# Side-chain swaps in a minibinder for glycine cleavage system H protein

The target is glycine cleavage system H protein.

Target sequence: MLLPKELKYSAEHEWVKAEGTRARIGITDFAQSELGDIVFIELPEVGDEVTAGEAFGSIESVKTVSDLYSPVTGQVVEVNKELEDNLEWVNESPYEKGWMIVVEMSDPSELERLLSAEEYEAKYKKD

Starting binder sequence: SSPAERRLMREQKPVLLRIADDYYARRAAGMSKREAYRRFRADAERAKERYFAMVREVRRREAQ

The two are predicted to dock like this:
Amino acid sequence: MLLPKELKYSAEHEWVKAEGTRARIGITDFAQSELGDIVFIELPEVGDEVTAGEAFGSIESVKTVSDLYSPVTGQVVEVNKELEDNLEWVNESPYEKGWMIVVEMSDPSELERLLSAEEYEAKYKKD
Amino acid sequence: SSPAERRLMREQKPVLLRIADDYYARRAAGMSKREAYRRFRADAERAKERYFAMVREVRRREAQ
Repeated sequence: MLLPKELKYSAEHEWVKAEGTRARIGITDFAQSELGDIVFIELPEVGDEVTAGEAFGSIESVKTVSDLYSPVTGQVVEVNKELEDNLEWVNESPYEKGWMIVVEMSDPSELERLLSAEEYEAKYKKD
Repeated sequence: SSPAERRLMREQKPVLLRIADDYYARRAAGMSKREAYRRFRADAERAKERYFAMVREVRRREAQ
């Protein structure tokens, strides 16, 4: 299972890269493999507020639709607008090109509640 | 999945991508996020209903 060690992970399959007071967010390689080919994504606008554990957008594949849940609370300061024209980046490059939003965290201690790569793998790895 | 099911999935992708393109075009033309999404959701759900009906029929035929 591809899980960069420097990232934190939510039970809803979002990853977080802490960048000072900011959090970069996307979905895991596991989540994209379960969804299959992405055909649509709806992301917030810069300036929107997000709340830990609440949906910030939606993602859709041929097979299903899923909500995107924020792992942290704060204000959206960047959105990956290139995804609308490059949806395959979510499948092919979930941790690099496939990032979705950057949040200015209002409560950085929320990162302490997230899973390490090892903890995430232990919960979702199949025998 | 069977070859017939894989073909149906391959054929469904461009249908959904076209519906998604309509969403983005409406947003670019100034339609609100809420209204554009409402239209997208309605079209996507109809397309998926048709797709899953075809998948059920393929599975029924292959189980005989």

All structures and binding effects described here are predicted by computation, and none has been measured in a laboratory.

## Trial 1

What does Asp22Arg, a charge reversal on the binder's first helix, do to binding?

Prediction: Little changes. Neither side chain keeps a steady contact with the target, which probably explains why the sign of the charge matters so little here. The starting design remains the parent, the best design so far and the base for the next swap.

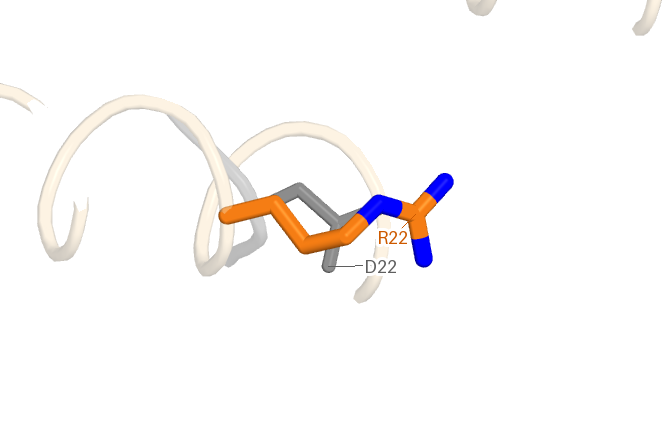
Asp22Arg, with the old side chain gray and the new one orange; target residues, blue in close-ups, are too distant to be drawn here. Here and below, any dashes link polar atoms that lie close in one sampled model; a bond that most other predictions lack is treated as absent in the text.

## Trial 2

Does it matter if an amide on the first helix becomes an acid, as in Gln12Glu?

Prediction: The swap is expected to help. Both side chains rest against target Val62. Around that valine, binder Tyr51 gains a contact and binder Lys13 loses one. The glutamate forms no salt bridge with the target, so the benefit may come from a shift in local packing. This variant becomes the parent.

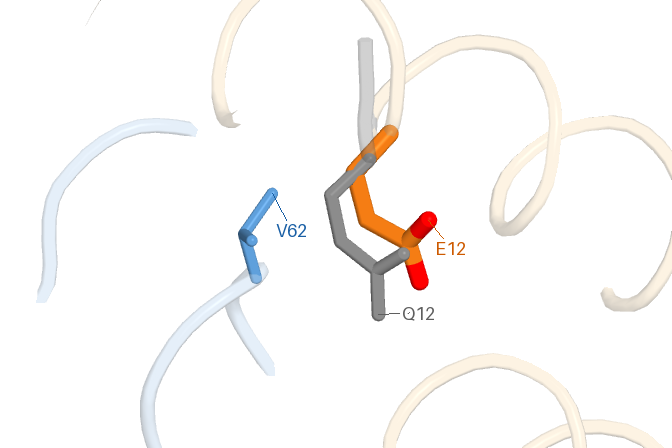
Gln12Glu beside target Val62.

## Trial 3

How does the first helix take to an aromatic ring with Arg27Tyr?

Prediction: A large loss is predicted. Binder Arg27 forms a salt bridge with target Glu45, whereas tyrosine offers it a neutral hydrogen bond. Binder Lys33 picks up a salt bridge to the same glutamate, apparently without making up the difference. Position 27 seems to need its own positive charge, and the parent keeps arginine.

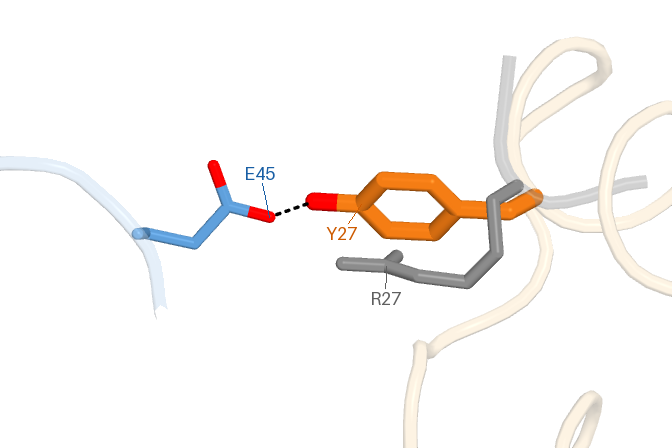
Arg27Tyr beside target Glu45.

## Trial 4

Is one positive side chain as good as another in Lys33Arg, on the second helix?

Prediction: Predicted affinity increases. Lysine lies against target Glu42 and hydrogen-bonds to the backbone of Leu43. Arginine keeps these contacts and engages more of the target, adding salt bridges to Glu42 and Asp48, packing against Pro44 and a hydrogen bond to the Phe56 backbone. Its flat guanidinium group donates hydrogen bonds in several directions, which plausibly suits this cluster of acids and carbonyls. Arg33 is carried forward.

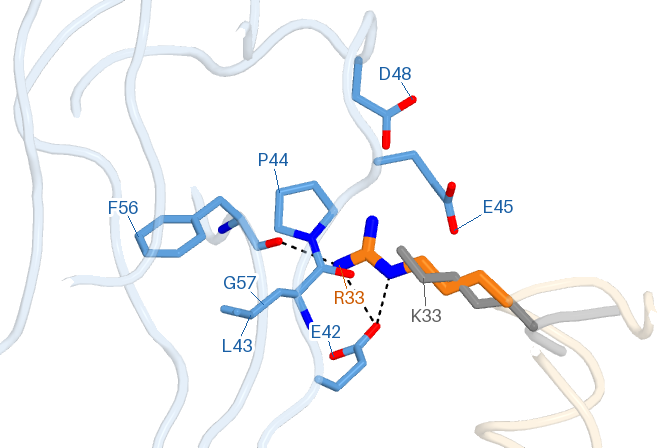
Lys33Arg among target Glu42, Leu43, Pro44, Asp48 and Phe56.

## Trial 5

What if that position stays polar but becomes neutral, with Arg33Gln?

Prediction: This is expected to hurt. Glutamine makes only a hydrogen bond to target Glu42, giving up the salt bridges, the packing and the backbone bonds to target Leu43 and Phe56. Both its shorter reach and its lack of charge probably contribute. The parent stands.

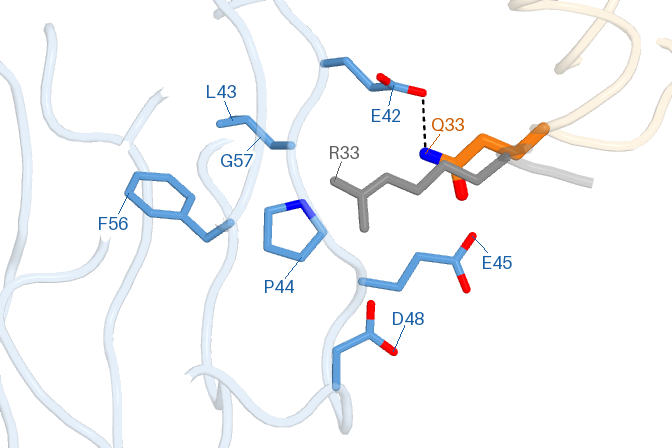
Arg33Gln with target Glu42, Leu43, Pro44, Asp48 and Phe56.

## Trial 6

What comes of lengthening a nonpolar side chain on the first helix with Ala20Met?

Prediction: Predicted affinity decreases sharply. In the parent, the methyl group of Ala20 sits against target Phe40. The methionine variant cannot be placed on the target with confidence, so its contacts are unknown. A reasonable inference is that the helix lies too close to the target here to admit a long side chain. Alanine stays.

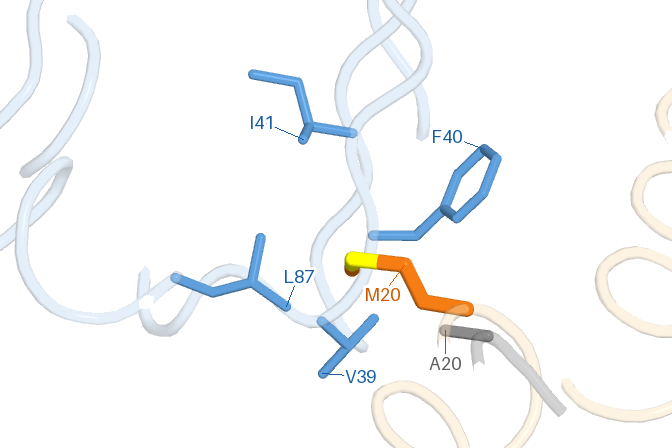
Ala20Met laid onto the parent's pose, with target Val39, Phe40, Ile41 and Leu87.

## Trial 7

How does Tyr37Leu, an aromatic-to-aliphatic swap on the second helix, compare with the parent?

Prediction: Predicted affinity holds about steady. Leucine touches target Phe40 and Glu42, as tyrosine does, although binder Arg41 loses its salt bridge to target Glu60. Nonpolar bulk seems sufficient at position 37, even without a ring or hydroxyl. With no clear gain, the parent retains tyrosine.

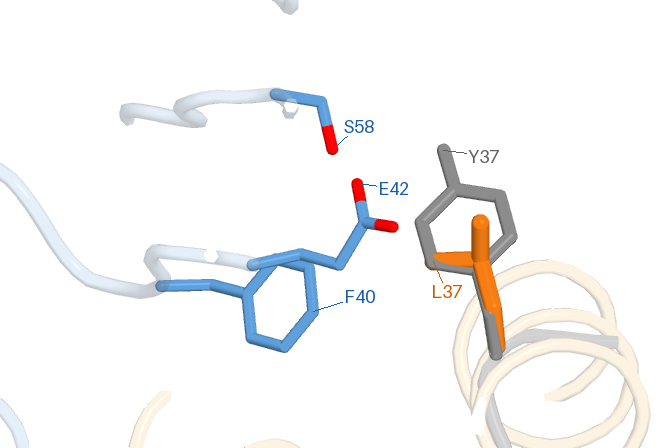
Tyr37Leu near target Phe40, Glu42 and Ser58.

## Trial 8

What is the effect of adding a hydroxyl to the second helix through Ala47Ser?

Prediction: The result is a predicted gain. Neither alanine nor serine makes a lasting contact with the target, so the contacts do not explain the improvement. Ser47 joins Glu12 and Arg33 in the parent.

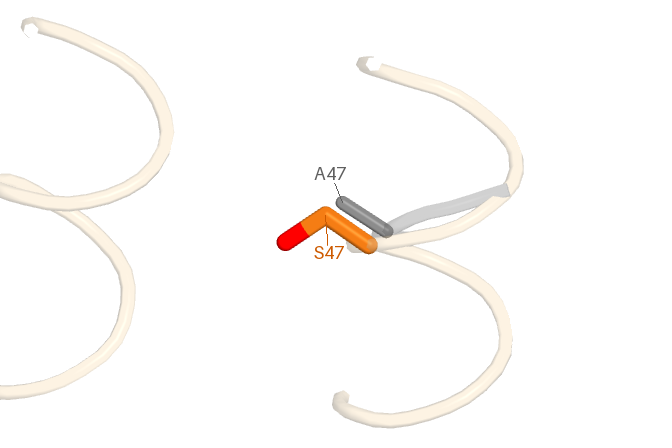
Ala47Ser, with no target residue near enough to be drawn.

## Trial 9

With Ser47 in place, what happens when Arg33Lys restores the original residue?

Prediction: Predicted affinity decreases. In this parent, arginine packs against target Glu42 and Pro44, pairs with the charge of Glu42 and bonds to the Phe56 backbone. Lysine still touches Glu42 and bonds to the target backbone at Leu43, but makes no salt bridge. A new hydrogen bond from binder Tyr23 to target Glu42 appears not to compensate. The result agrees with trial 4, and Arg33 is kept.

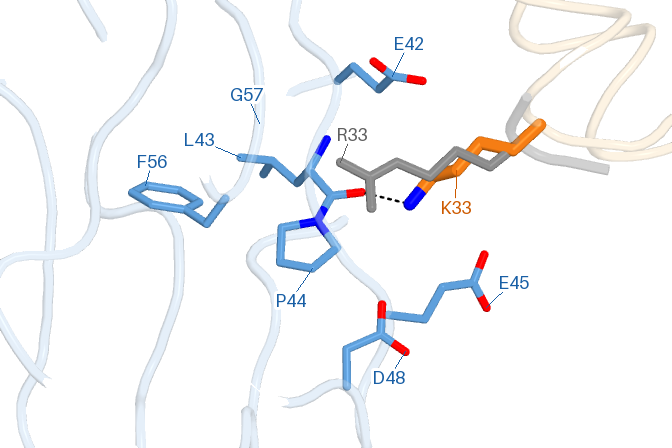
Arg33Lys among target Glu42, Leu43, Pro44 and Phe56.

## Trial 10

How does the first helix respond to an indole ring in Glu12Trp?

Prediction: The swap is expected to hurt badly. Tryptophan meets target Val62 as glutamate does, and binder Lys13 and Tyr23 even gain packing. However, binder Lys48 loses its contact with target Val62 and its hydrogen bonds to the backbone of Ser61 and Val62. The bulky ring may change how this target loop sits against the binder, at a cost that extra packing cannot repay. Glu12 remains.

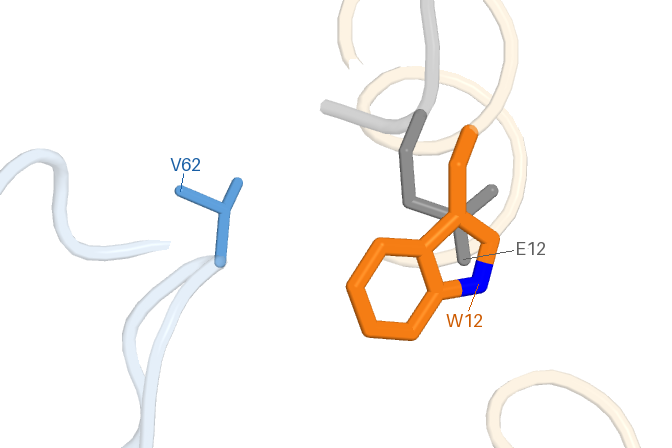
Glu12Trp beside target Val62.

## Trial 11

What does a phenol do in place of the guanidinium, in Arg33Tyr?

Prediction: It brings a large predicted loss. No reliable bound arrangement emerges, so the tyrosine's contacts cannot be read. A rigid, neutral ring cannot reproduce arginine's salt bridge to target Glu42, and may also fit poorly near target Pro44 and Phe56. The parent is unchanged.

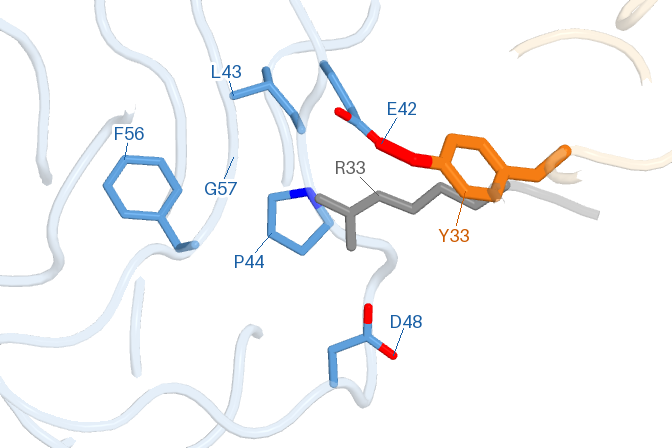
Arg33Tyr with target Glu42, Leu43, Pro44, Asp48 and Phe56.

## Trial 12

Where does Ala44Tyr, which enlarges a side chain on the second helix, leave the design?

Prediction: Predicted affinity decreases steeply. Alanine only grazes target Glu60, while tyrosine lies against it and hydrogen-bonds to the backbone of target Ser61. Binder Tyr37 and Lys13 gain contacts too. But binder Lys48 loses its packing and salt bridge with Glu60, along with its own bond to Ser61. The tyrosine appears to displace a more valuable partner, so the parent keeps Ala44.

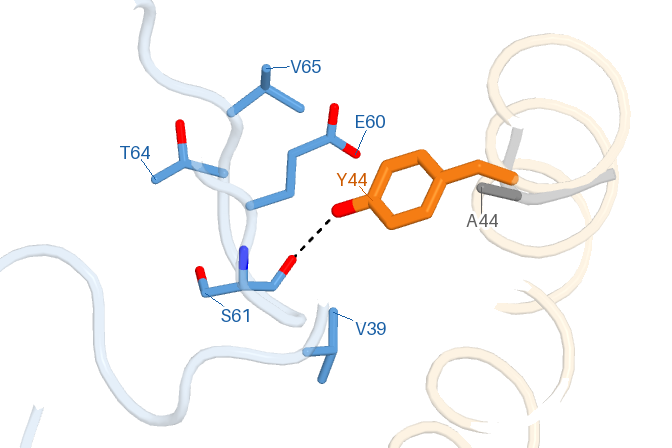
Ala44Tyr near target Val39, Glu60, Ser61, Thr64 and Val65.

## Trial 13

One turn farther along the second helix, what follows from Lys48Phe?

Prediction: A heavy loss is predicted. Lysine packs along target Glu60 and Val62, while its ammonium group pairs with Glu60 and bonds to the backbone of Ser61 and Val62. Phenylalanine offers neither a charge nor a side-chain hydrogen-bond donor. That is a likely cause, though the variant's placement is too uncertain to confirm it. The swap is dropped.

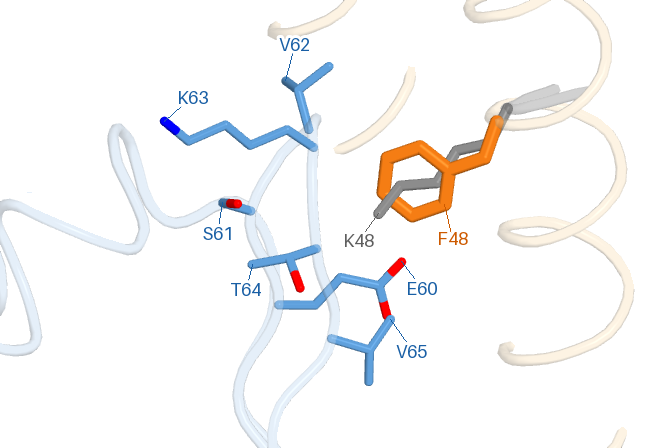
Lys48Phe laid onto the parent's pose, with target Glu60 through Val65.

## Trial 14

What happens when Phe52Gln trades a ring for an amide on the second helix?

Prediction: It is expected to hurt considerably. Binder Phe52 leans on target Lys63, whose long hydrocarbon stem can serve as a nonpolar surface. Glutamine holds no steady contact with the target. The ring probably helps seat this end of the interface, and it stays in the parent.

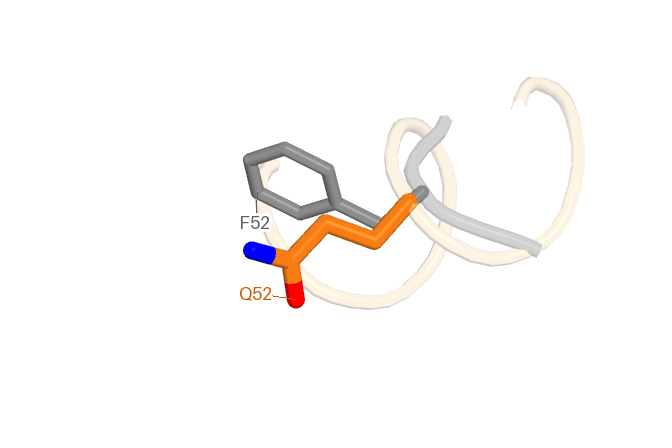
Phe52Gln, with the parent laid onto the new pose and no target residue close enough to be drawn.

## Trial 15

How does the design fare when Tyr24Arg adds a positive charge to the first helix?

Prediction: The outcome is a predicted loss. Tyrosine packs against target Phe40 and Glu84 and hydrogen-bonds to the Ile41 backbone. Arginine stays against Glu84 and forms a salt bridge there, but lets go of Phe40 and Ile41. Elsewhere, binder Tyr37 and Lys48 gain hydrogen bonds, while Arg33 loses packing against target Glu42. The new charge pair seems worth less than the ring's packing and backbone bond, and Tyr24 is retained.

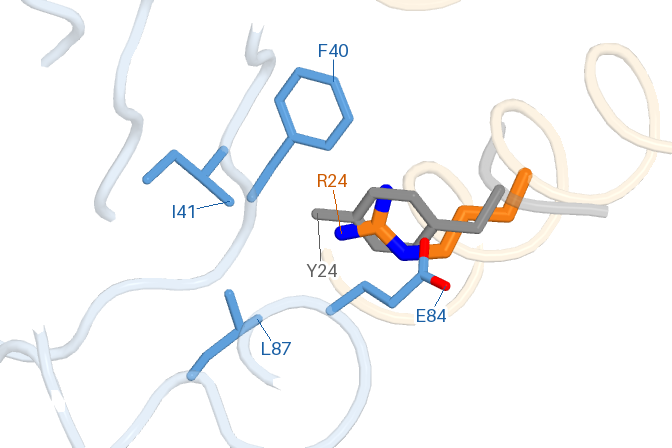
Tyr24Arg among target Phe40, Ile41, Glu84 and Leu87.

## Trial 16

And what of the neighbouring tyrosine, swapped in Tyr23Asn?

Prediction: Predicted affinity decreases greatly. Both side chains touch target Phe40, so the contacts alone do not account for the drop. A small polar amide may simply cover that ring less well than another aromatic ring does. The parent keeps Tyr23.

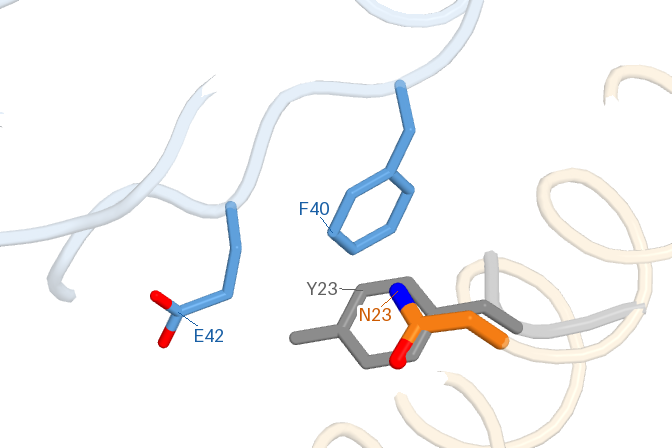
Tyr23Asn beside target Phe40 and Glu42.

## Trial 17

What does a ring bearing a hydroxyl do on the second helix, in Lys48Tyr?

Prediction: The predicted loss is large. Tyrosine hydrogen-bonds to target Glu60 and the Ser61 backbone, and rests on Val62 and Val65. Gone are lysine's salt bridge and packing with Glu60 and its bond to the Val62 backbone, and binder Arg33 no longer packs against target Glu42. Together with Lys48Phe, this suggests that the site prefers a flexible, positive side chain to a neutral ring. Lys48 stays.

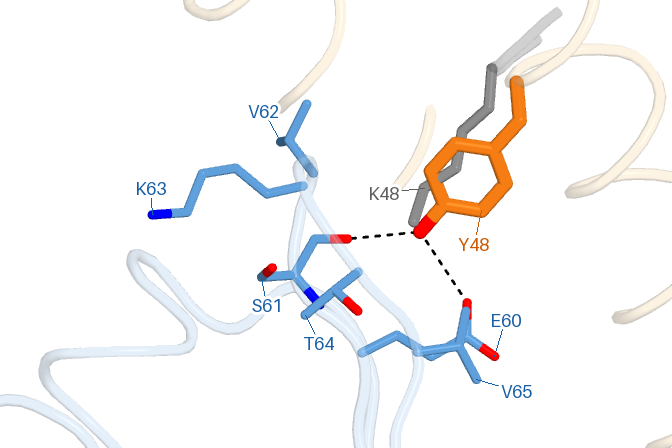
Lys48Tyr with target Glu60 through Val65.

## The final design and what the target wants

The best design is the parent from trial 8, Gln12Glu/Lys33Arg/Ala47Ser. It shows a large predicted gain over the start, and its interface is modelled with confidence.

Final binder sequence: SSPAERRLMREEKPVLLRIADDYYARRAAGMSRREAYRRFRADAERSKERYFAMVREVRRREAQ

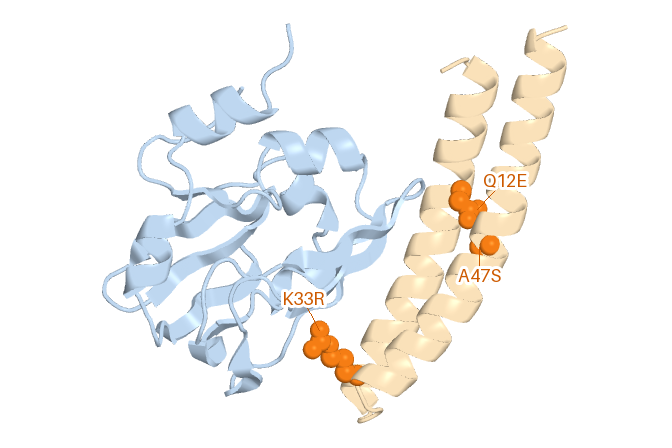
The whole final complex, with the target pale blue, the binder pale orange and the side chains of Gln12Glu/Lys33Arg/Ala47Ser as orange spheres.

The predictions favor long, positive side chains facing the target's acids: binder Arg27 at target Glu45, Arg33 at Glu42, and Lys48 at Glu60. Arg33 and Lys48 also bond to the target backbone, and arginine is preferred to lysine at position 33.

Around target Phe40, they favor tyrosines at binder positions 23 and 24 and a small alanine at 20, while position 37 accepts tyrosine or leucine. Along the target's Glu60 to Lys63 stretch, they favor binder Glu12, a small residue at 44 and the ring of Phe52. Binder Ser47 is also preferred, for no reason evident in the contacts.

The swaps to avoid are those that neutralize binder positions 27, 33 or 48, replace the rings at 23, 24 or 52 with polar side chains, or add bulk at 12, 20 or 44. Even a swap that creates new contacts can be expected to hurt if it disturbs the hold of binder Lys48 on target Glu60 and the adjoining backbone.